A cysteine flanked by an isoleucine and a lysine sits on one strand of the binding site on this target, a Rieske domain-containing protein from an Ignavibacteria bacterium. The binder is a nanobody, numbered sequentially along its chain rather than by an antibody scheme. All structures and outcomes here are computed, and only experiments could confirm them.

Target sequence: MSSVENFVKICKVSDLPERKGVRVEIEEHDLAIFKIGTEIFVISNICPHNHTSQMFNGHLNNYSISCPVHGWIFDLRTGKTLSNNSNIKTYEIKIEDDYLFVKLPKSYYKW

Starting nanobody: QVQLVESGGGLVQPGRSLRLSCAASGYDSPILRMAWYRQAPGKQRELVASIYRSGSADYADSVKGRFTISRDNGKNTVYLQMNSLKPEDTAVYYCNVFLTGYWGQGTQVTVSS

Predicted starting complex, target first:
Amino acid sequence: MSSVENFVKICKVSDLPERKGVRVEIEEHDLAIFKIGTEIFVISNICPHNHTSQMFNGHLNNYSISCPVHGWIFDLRTGKTLSNNSNIKTYEIKIEDDYLFVKLPKSYYKW
Amino acid sequence: QVQLVESGGGLVQPGRSLRLSCAASGYDSPILRMAWYRQAPGKQRELVASIYRSGSADYADSVKGRFTISRDNGKNTVYLQMNSLKPEDTAVYYCNVFLTGYWGQGTQVTVSS
Repeated sequence: MSSVENFVKICKVSDLPERKGVRVEIEEHDLAIFKIGTEIFVISNICPHNHTSQMFNGHLNNYSISCPVHGWIFDLRTGKTLSNNSNIKTYEIKIEDDYLFVKLPKSYYKW
Repeated sequence: QVQLVESGGGLVQPGRSLRLSCAASGYDSPILRMAWYRQAPGKQRELVASIYRSGSADYADSVKGRFTISRDNGKNTVYLQMNSLKPEDTAVYYCNVFLTGYWGQGTQVTVSS
């Protein structure tokens, strides 16, 4: 069954820097976007440990991203922590004509 | 601290032009997309135009062909060239880091004879 969630057009893929996170805030969603070669990953920018908005500034090592505040490490592909603590949210994406779209949860308000 | 400062508003006659500017500072990531919104009295704020870092732009139908959005990435500044202004363009114009809570204080544009 298809989700009622909407894909939101965020940016051009070609505007994203290689292996450096970019912060995007969309309504209540605070996102960190990473481009690694041809792959793009979108995770919550909010570290679940201390709720800081710093994941886009994390240290990237292969597909692992570490929060710069206290060093918690997450897999960009799955959101799972390498230490079996709280996971970080990942987001479904699609790419059409060099545009990145992110699937966001349904808003509480339908306007 | 993120600041967005709009300028360039004023009172003009129908058919004339204005150029708005908005300088953004304090954003701690590259700004991928910037936007101009407007709000007339008693109405909801509406998107006027947005521009990607590459310079590609989207426009509301009501302003296509009359308004041009542009940006200077080195200065984190976005511009709105508003030509052939109509009374229905009267509003407070706000710049915004697209889809964020970061807004300027607005600049008034009034089109009246």

That cysteine is the target's C11. The nanobody's CDR1 reaches target K9, C11, V22, R23 and F56, its CDR2 meets C11, K12, D15 and Y99, and its CDR3 runs along E25 to E27. Each step makes substitutions in the reference, the best nanobody so far, which is initially the starting design.

## Step 1: Y52R

Y52R in CDR2 makes the nanobody far less likely to bind, by the model. The tyrosine rests against target C11, K12 and Y99, whereas the arginine variant has no reliable placement. Losing the ring and bringing a positive charge near K12 may both hurt.

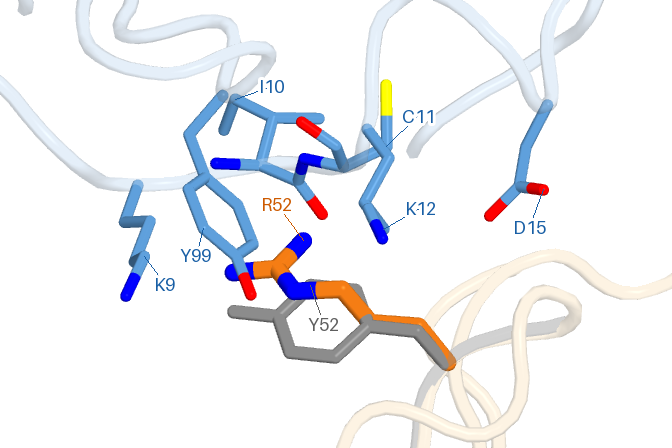
Y52R overlaid on the reference pose, with the old side chain gray, the new one orange and target residues, including C11, K12 and Y99, blue. Throughout, dashed lines are the polar contacts of just the one model drawn; a bond that most other predictions lack is treated as absent in the text.

## Step 2: Y52W

The predicted effect of Y52W is negative. Tryptophan keeps an aromatic face to offer target C11, K12 and Y99, which may explain why it costs less than arginine. Its larger ring may fit poorly, though the pose is too uncertain to tell.

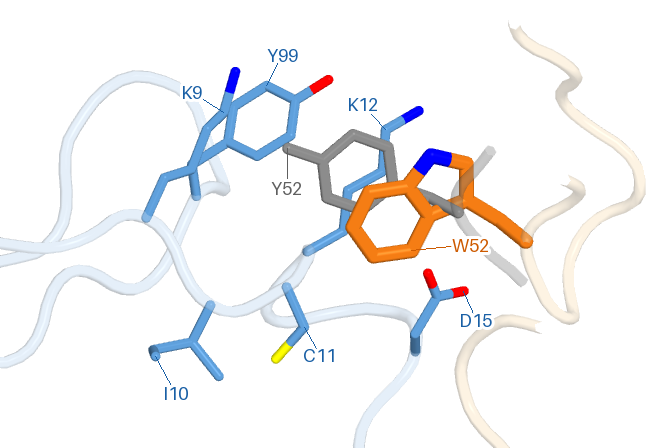
Y52W beside target C11, K12 and Y99.

## Step 3: Y52F and F98W

With Y52F and F98W, the model rates binding as less likely. One removes the tyrosine's hydroxyl, and the other enlarges a CDR3 residue that grazes target K9 and E25. No dependable pose emerges, and either could be responsible.

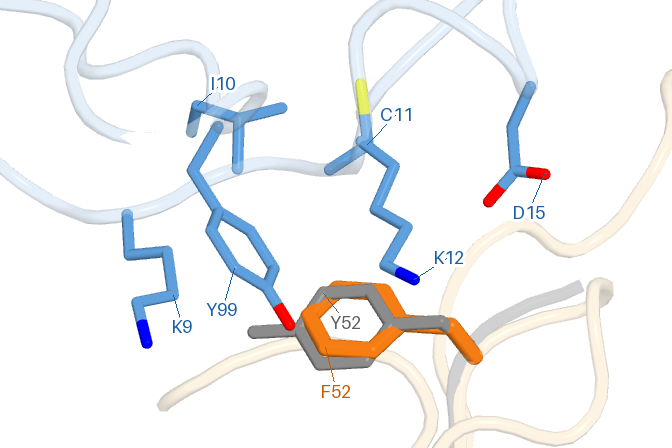
Y52F near target C11, K12 and Y99.

## Step 4: R33I and Y102K

R33I with Y102K has a strongly negative predicted effect. In the reference, R33 of CDR1 hydrogen-bonds to the backbone of target K9, while Y102 of CDR3 lies against target E25 and hydrogen-bonds to it. The new contacts are unresolved, but isoleucine's side chain cannot donate a hydrogen bond, and lysine lacks tyrosine's flat surface.

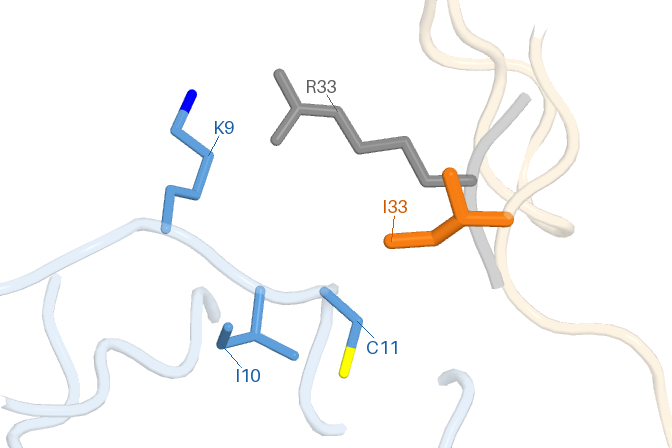
R33I beside target K9, I10 and C11.

## Step 5: D28M and Y52M

By the model, D28M and Y52M leave the design far less likely to bind. D28 in CDR1 forms a salt bridge with target R23 and touches F56. The methionines remove both that charge and the ring at binder position 52, two plausible losses, and the complex becomes uncertain.

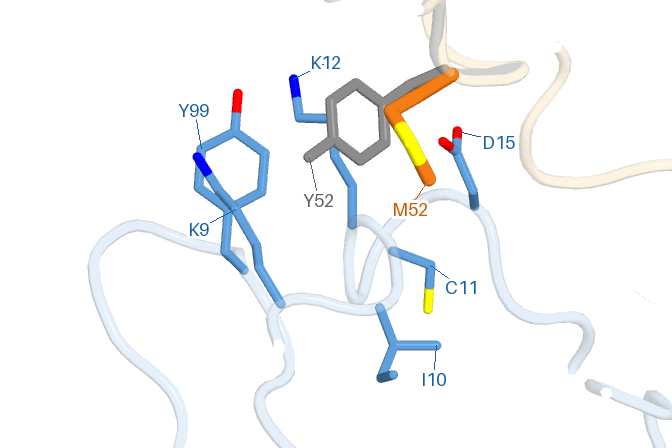
Y52M overlaid on the reference pose near target C11, K12 and Y99.

## Step 6: Y27H and S56R

For Y27H and S56R, the predicted effect is strongly negative. Y27 in CDR1 only skims target R23, V24 and E25, as S56 in CDR2 does target K12 and Y99. Such light contacts do not explain the loss, and the variant cannot be placed reliably, although arginine could crowd or repel K12.

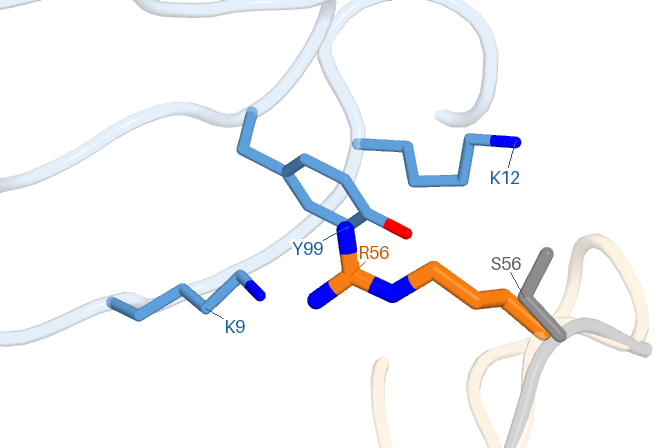
S56R overlaid on the reference pose near target K9, K12 and Y99.

## Step 7: Y52W and T100Y

Combining Y52W with T100Y makes modelled binding far less likely. T100 in CDR3 sits against target E25, and the variant yields no trustworthy pose. Since this is worse than Y52W alone, the bulky tyrosine appears to add its own penalty, at least alongside the tryptophan.

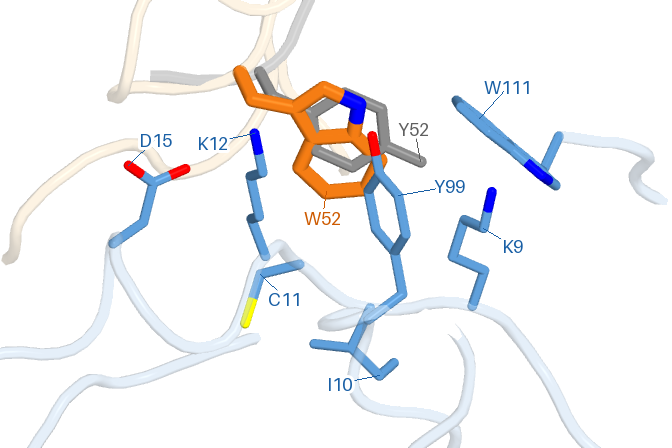
Y52W with target C11, K12, Y99 and W111.

## Step 8: R53S and T100Y

The prediction for R53S with T100Y is negative. Serine shortens a CDR2 side chain that leans on target D15, while tyrosine again replaces the threonine beside target E25. The new contacts are uncertain. The result fits a preference for a compact residue at binder position 100 without isolating it.

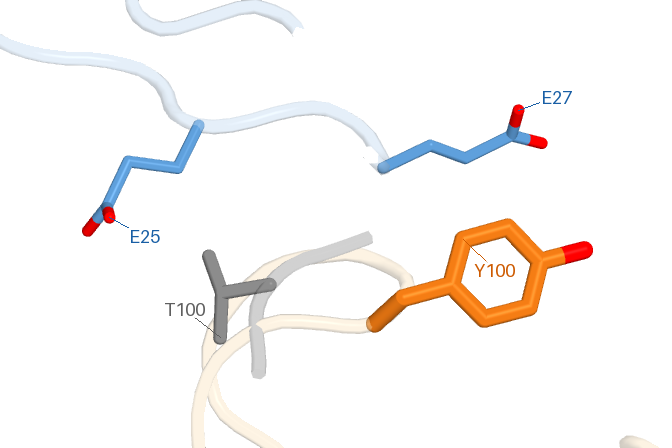
T100Y overlaid on the reference pose beside target E25 and E27.

## Step 9: Y52I

Y52I yields a design the model finds far less likely to bind. The tyrosine's contacts with target C11, K12 and Y99 give way to an unsettled pose. Hydrophobicity alone seems insufficient here, perhaps because a branched side chain cannot cover the same surface as a ring.

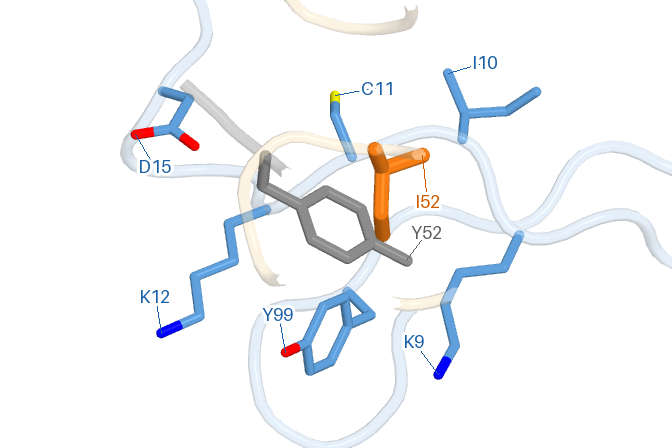
Y52I facing target C11, K12 and Y99.

## Step 10: S56G

S56G has a positive predicted effect. Glycine still brushes target K12 and loses the faint contact with target Y99, but its neighbors gain hydrogen bonds: binder S54 to target D15, and the backbone of binder G55 to target K12. Glycine's flexibility probably lets CDR2 settle more closely. This design becomes the reference.

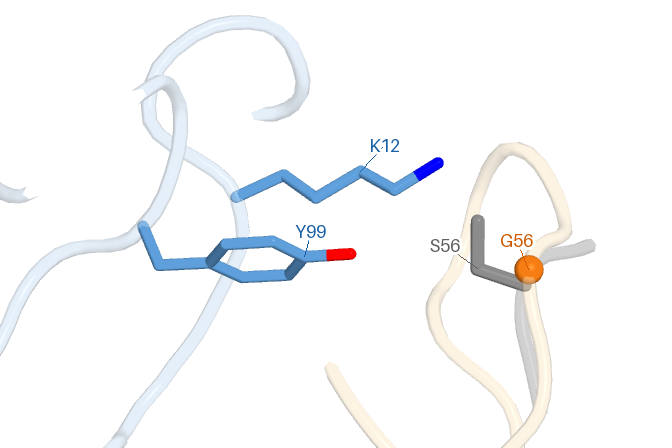
S56G beside target K12 and Y99.

## Step 11: S29T and P30R

Together, S29T and P30R in CDR1 make binding far less likely, by the model. S29 hydrogen-bonds to the backbone of target R23 and nestles against R23 and F56, while P30 lightly touches target V22. An added methyl or the loss of proline's rigidity could disturb this loop, but no reliable pose distinguishes them.

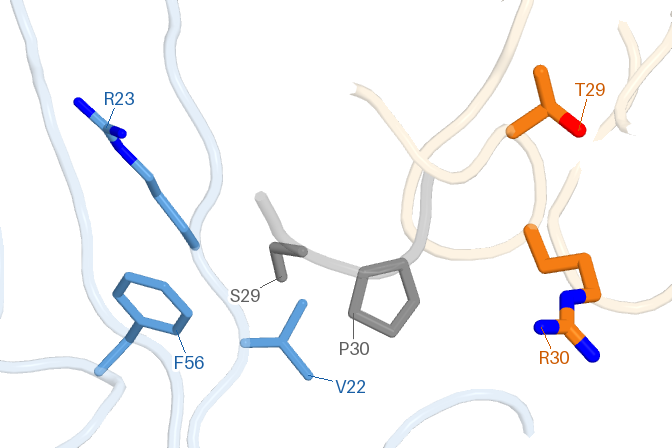
S29T and P30R overlaid on the reference pose near target V22, R23 and F56.

## Step 12: R53L and D58E

With R53L and D58E in CDR2, the nanobody is more likely to bind, by the model. Leucine preserves the packing and backbone hydrogen bond that R53 makes with target D15 in the reference. D58 has no lasting contact, whereas the longer glutamate reaches target K9 in a salt bridge. That bridge is a plausible contributor, though neither substitution is tested alone. Both join S56G in the reference.

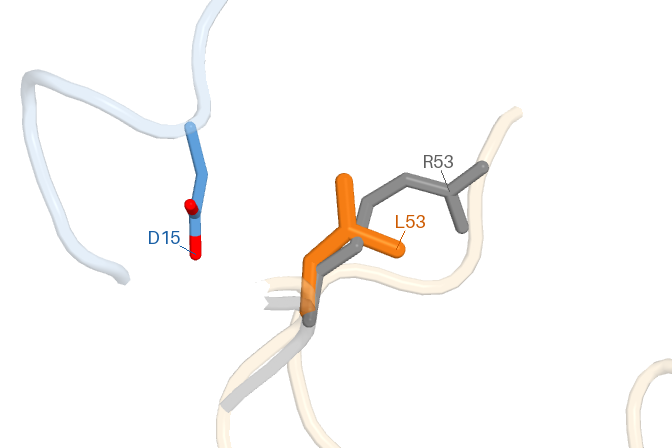
R53L beside target D15.

## Step 13: Y27R and Y52W

The predicted effect of Y27R with Y52W is strongly negative. Binder Y27 lies lightly along target R23 to E25, and Y52 still covers target C11, K12 and Y99. The variant's placement is unclear. Tryptophan is unfavorable alone in the starting design, and a positive charge near R23 may compound that.

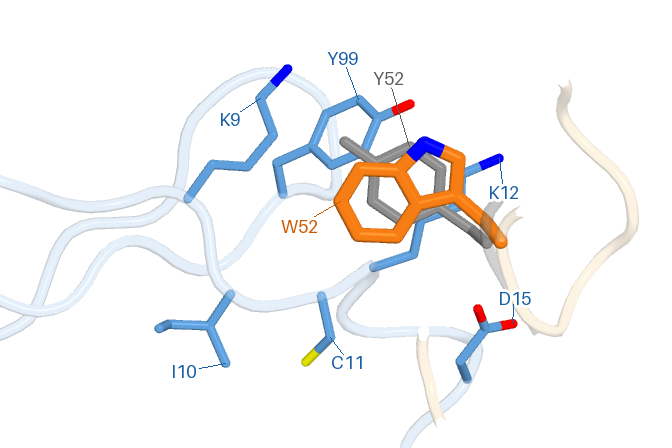
Y52W next to target C11, K12 and Y99.

## Step 14: R33Y and G56H

R33Y and G56H make the design far less likely to bind, according to the model. They replace the arginine bonded to target K9's backbone and the glycine next to target K12. Histidine might undo the closer fit of CDR2, but the pose is unreliable and the two effects cannot be separated.

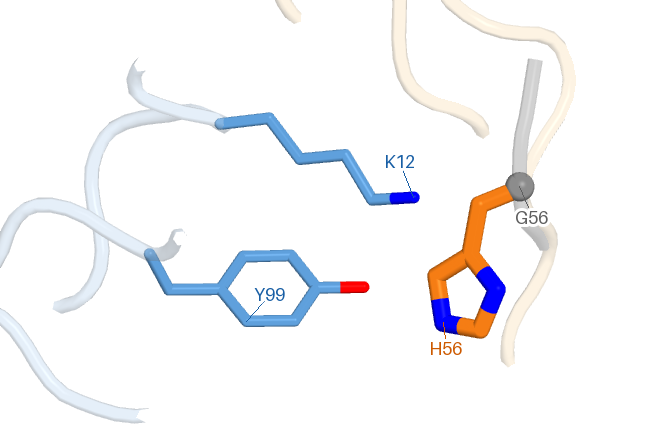
G56H near target K12 and Y99.

## Step 15: L99G and G101R

For L99G and G101R in CDR3, the predicted effect is positive. Glycine gives up leucine's packing against target I26 but keeps the backbone-to-backbone hydrogen bond with target E27. Where G101 has no steady contact, arginine lies against E27 and hydrogen-bonds to its backbone. Binder D28 and S29 also recover contact with target F56.

A positive side chain should suit this acidic stretch, and glycine may help the loop accommodate it, though their separate contributions are unknown. Both enter the reference.

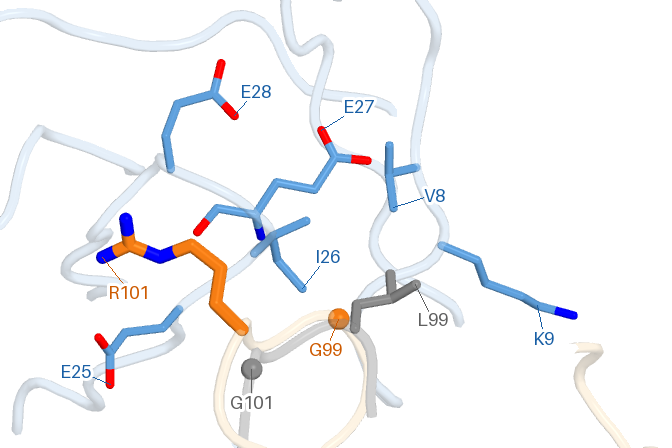
L99G and G101R along target E25, I26, E27 and E28.

## Step 16: Y52D and S54H

Modelled binding is far less likely with Y52D and S54H. Aspartate removes the ring against target C11, K12 and Y99, and histidine replaces a small serine that now hydrogen-bonds to target K12 and D15. No convincing pose results, and any attraction between aspartate and K12 apparently fails to compensate.

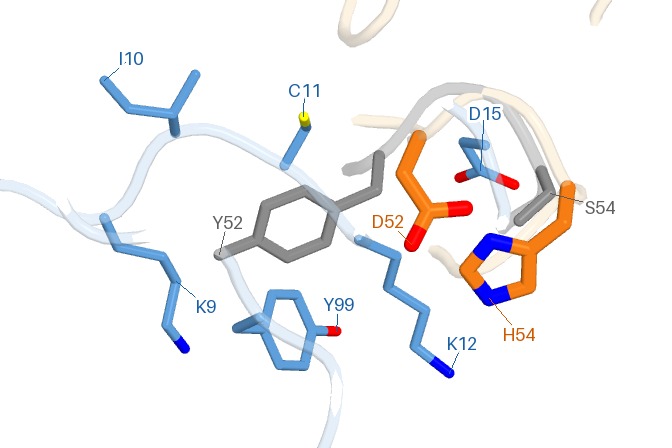
Y52D and S54H near target C11, K12, D15 and Y99.

## Step 17: L32Y and F98L

L32Y paired with F98L has a strongly negative predicted effect. In CDR1, L32 contacts target C11 and V22, and tyrosine keeps V22 but trades C11 for D15. In CDR3, leucine packs against target I10 and V24, replacing phenylalanine's glancing contacts with V8, K9, E25 and I26.

Binder R101 gains contact with target E28, but binder D28 loses target F56, and binder S29 loses both its hydrogen bond and its packing with target R23. The new contacts seem to come at the price of displacing CDR1.

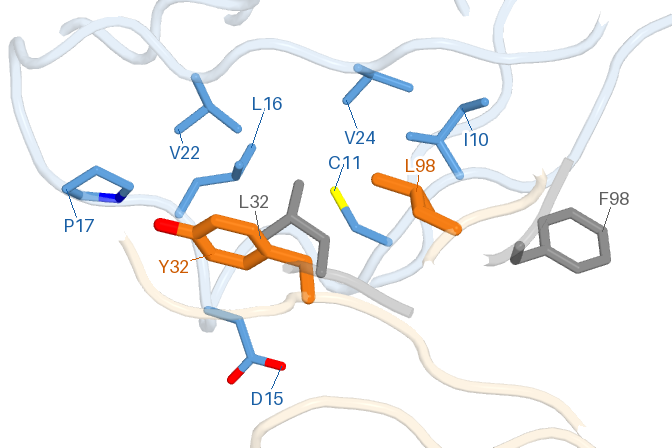
L32Y and F98L among target I10, C11, D15, V22 and V24.

## Step 18: S29M and G99H

By the model, S29M with G99H is far less likely to bind. Methionine touches target V22, R23 and F56 but lacks serine's hydrogen bond to the R23 backbone. Histidine keeps the backbone bond with target E27 and adds packing against I26, while binder D28 loses target F56. The lost contacts may outweigh the added ones, though either substitution could be the cause.

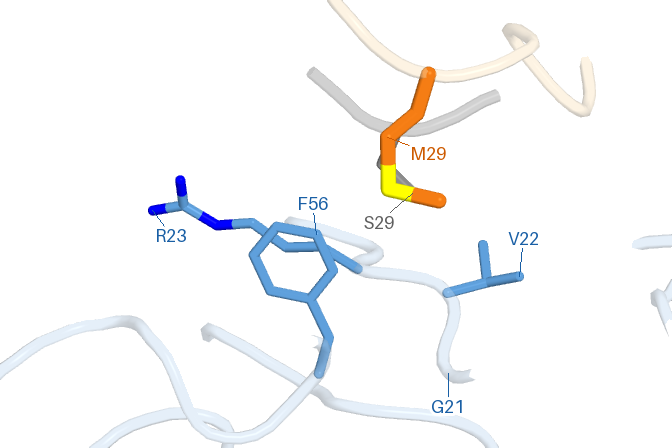
S29M beside target G21, V22, R23 and F56.

## The resulting design

The best design is that of step 15, carrying R53L, S56G, D58E, L99G and G101R. By the model, it is far more likely to bind than the starting nanobody, and its interface is predicted with confidence.

Final sequence: QVQLVESGGGLVQPGRSLRLSCAASGYDSPILRMAWYRQAPGKQRELVASIYLSGGAEYADSVKGRFTISRDNGKNTVYLQMNSLKPEDTAVYYCNVFGTRYWGQGTQVTVSS

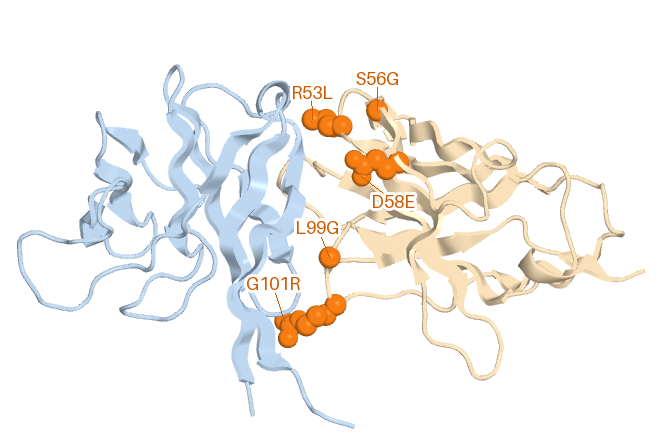
The whole final complex, with the target pale blue, the binder pale orange and the side chains that differ from the start as orange spheres.

## What the predictions favor

Around target C11, the predictions favor tyrosine at binder position 52, with L32 alongside. Arginine, isoleucine and tryptophan each do worse at 52 as single substitutions, tryptophan by the least. The rest of CDR2 does best with small residues at 54 to 56, allowing hydrogen bonds to target K12 and D15, and with L53 against D15 and E58 reaching target K9.

Elsewhere the evidence comes from paired substitutions and is less specific. In CDR1, it favors S29 and R33, polar side chains that bond to the target backbone, and D28 against target F56, although its initial salt bridge to target R23 is absent from the final model. Along the target's acidic E25 to E27 stretch, it favors binder G99, a compact T100, a positive R101 and a hydrogen-bonding Y102.

The predictions argue against replacing binder Y52 and, more tentatively, against adding bulk at positions 29, 32, 54, 56 or 100, or trading hydrogen bonds to the target backbone for extra packing.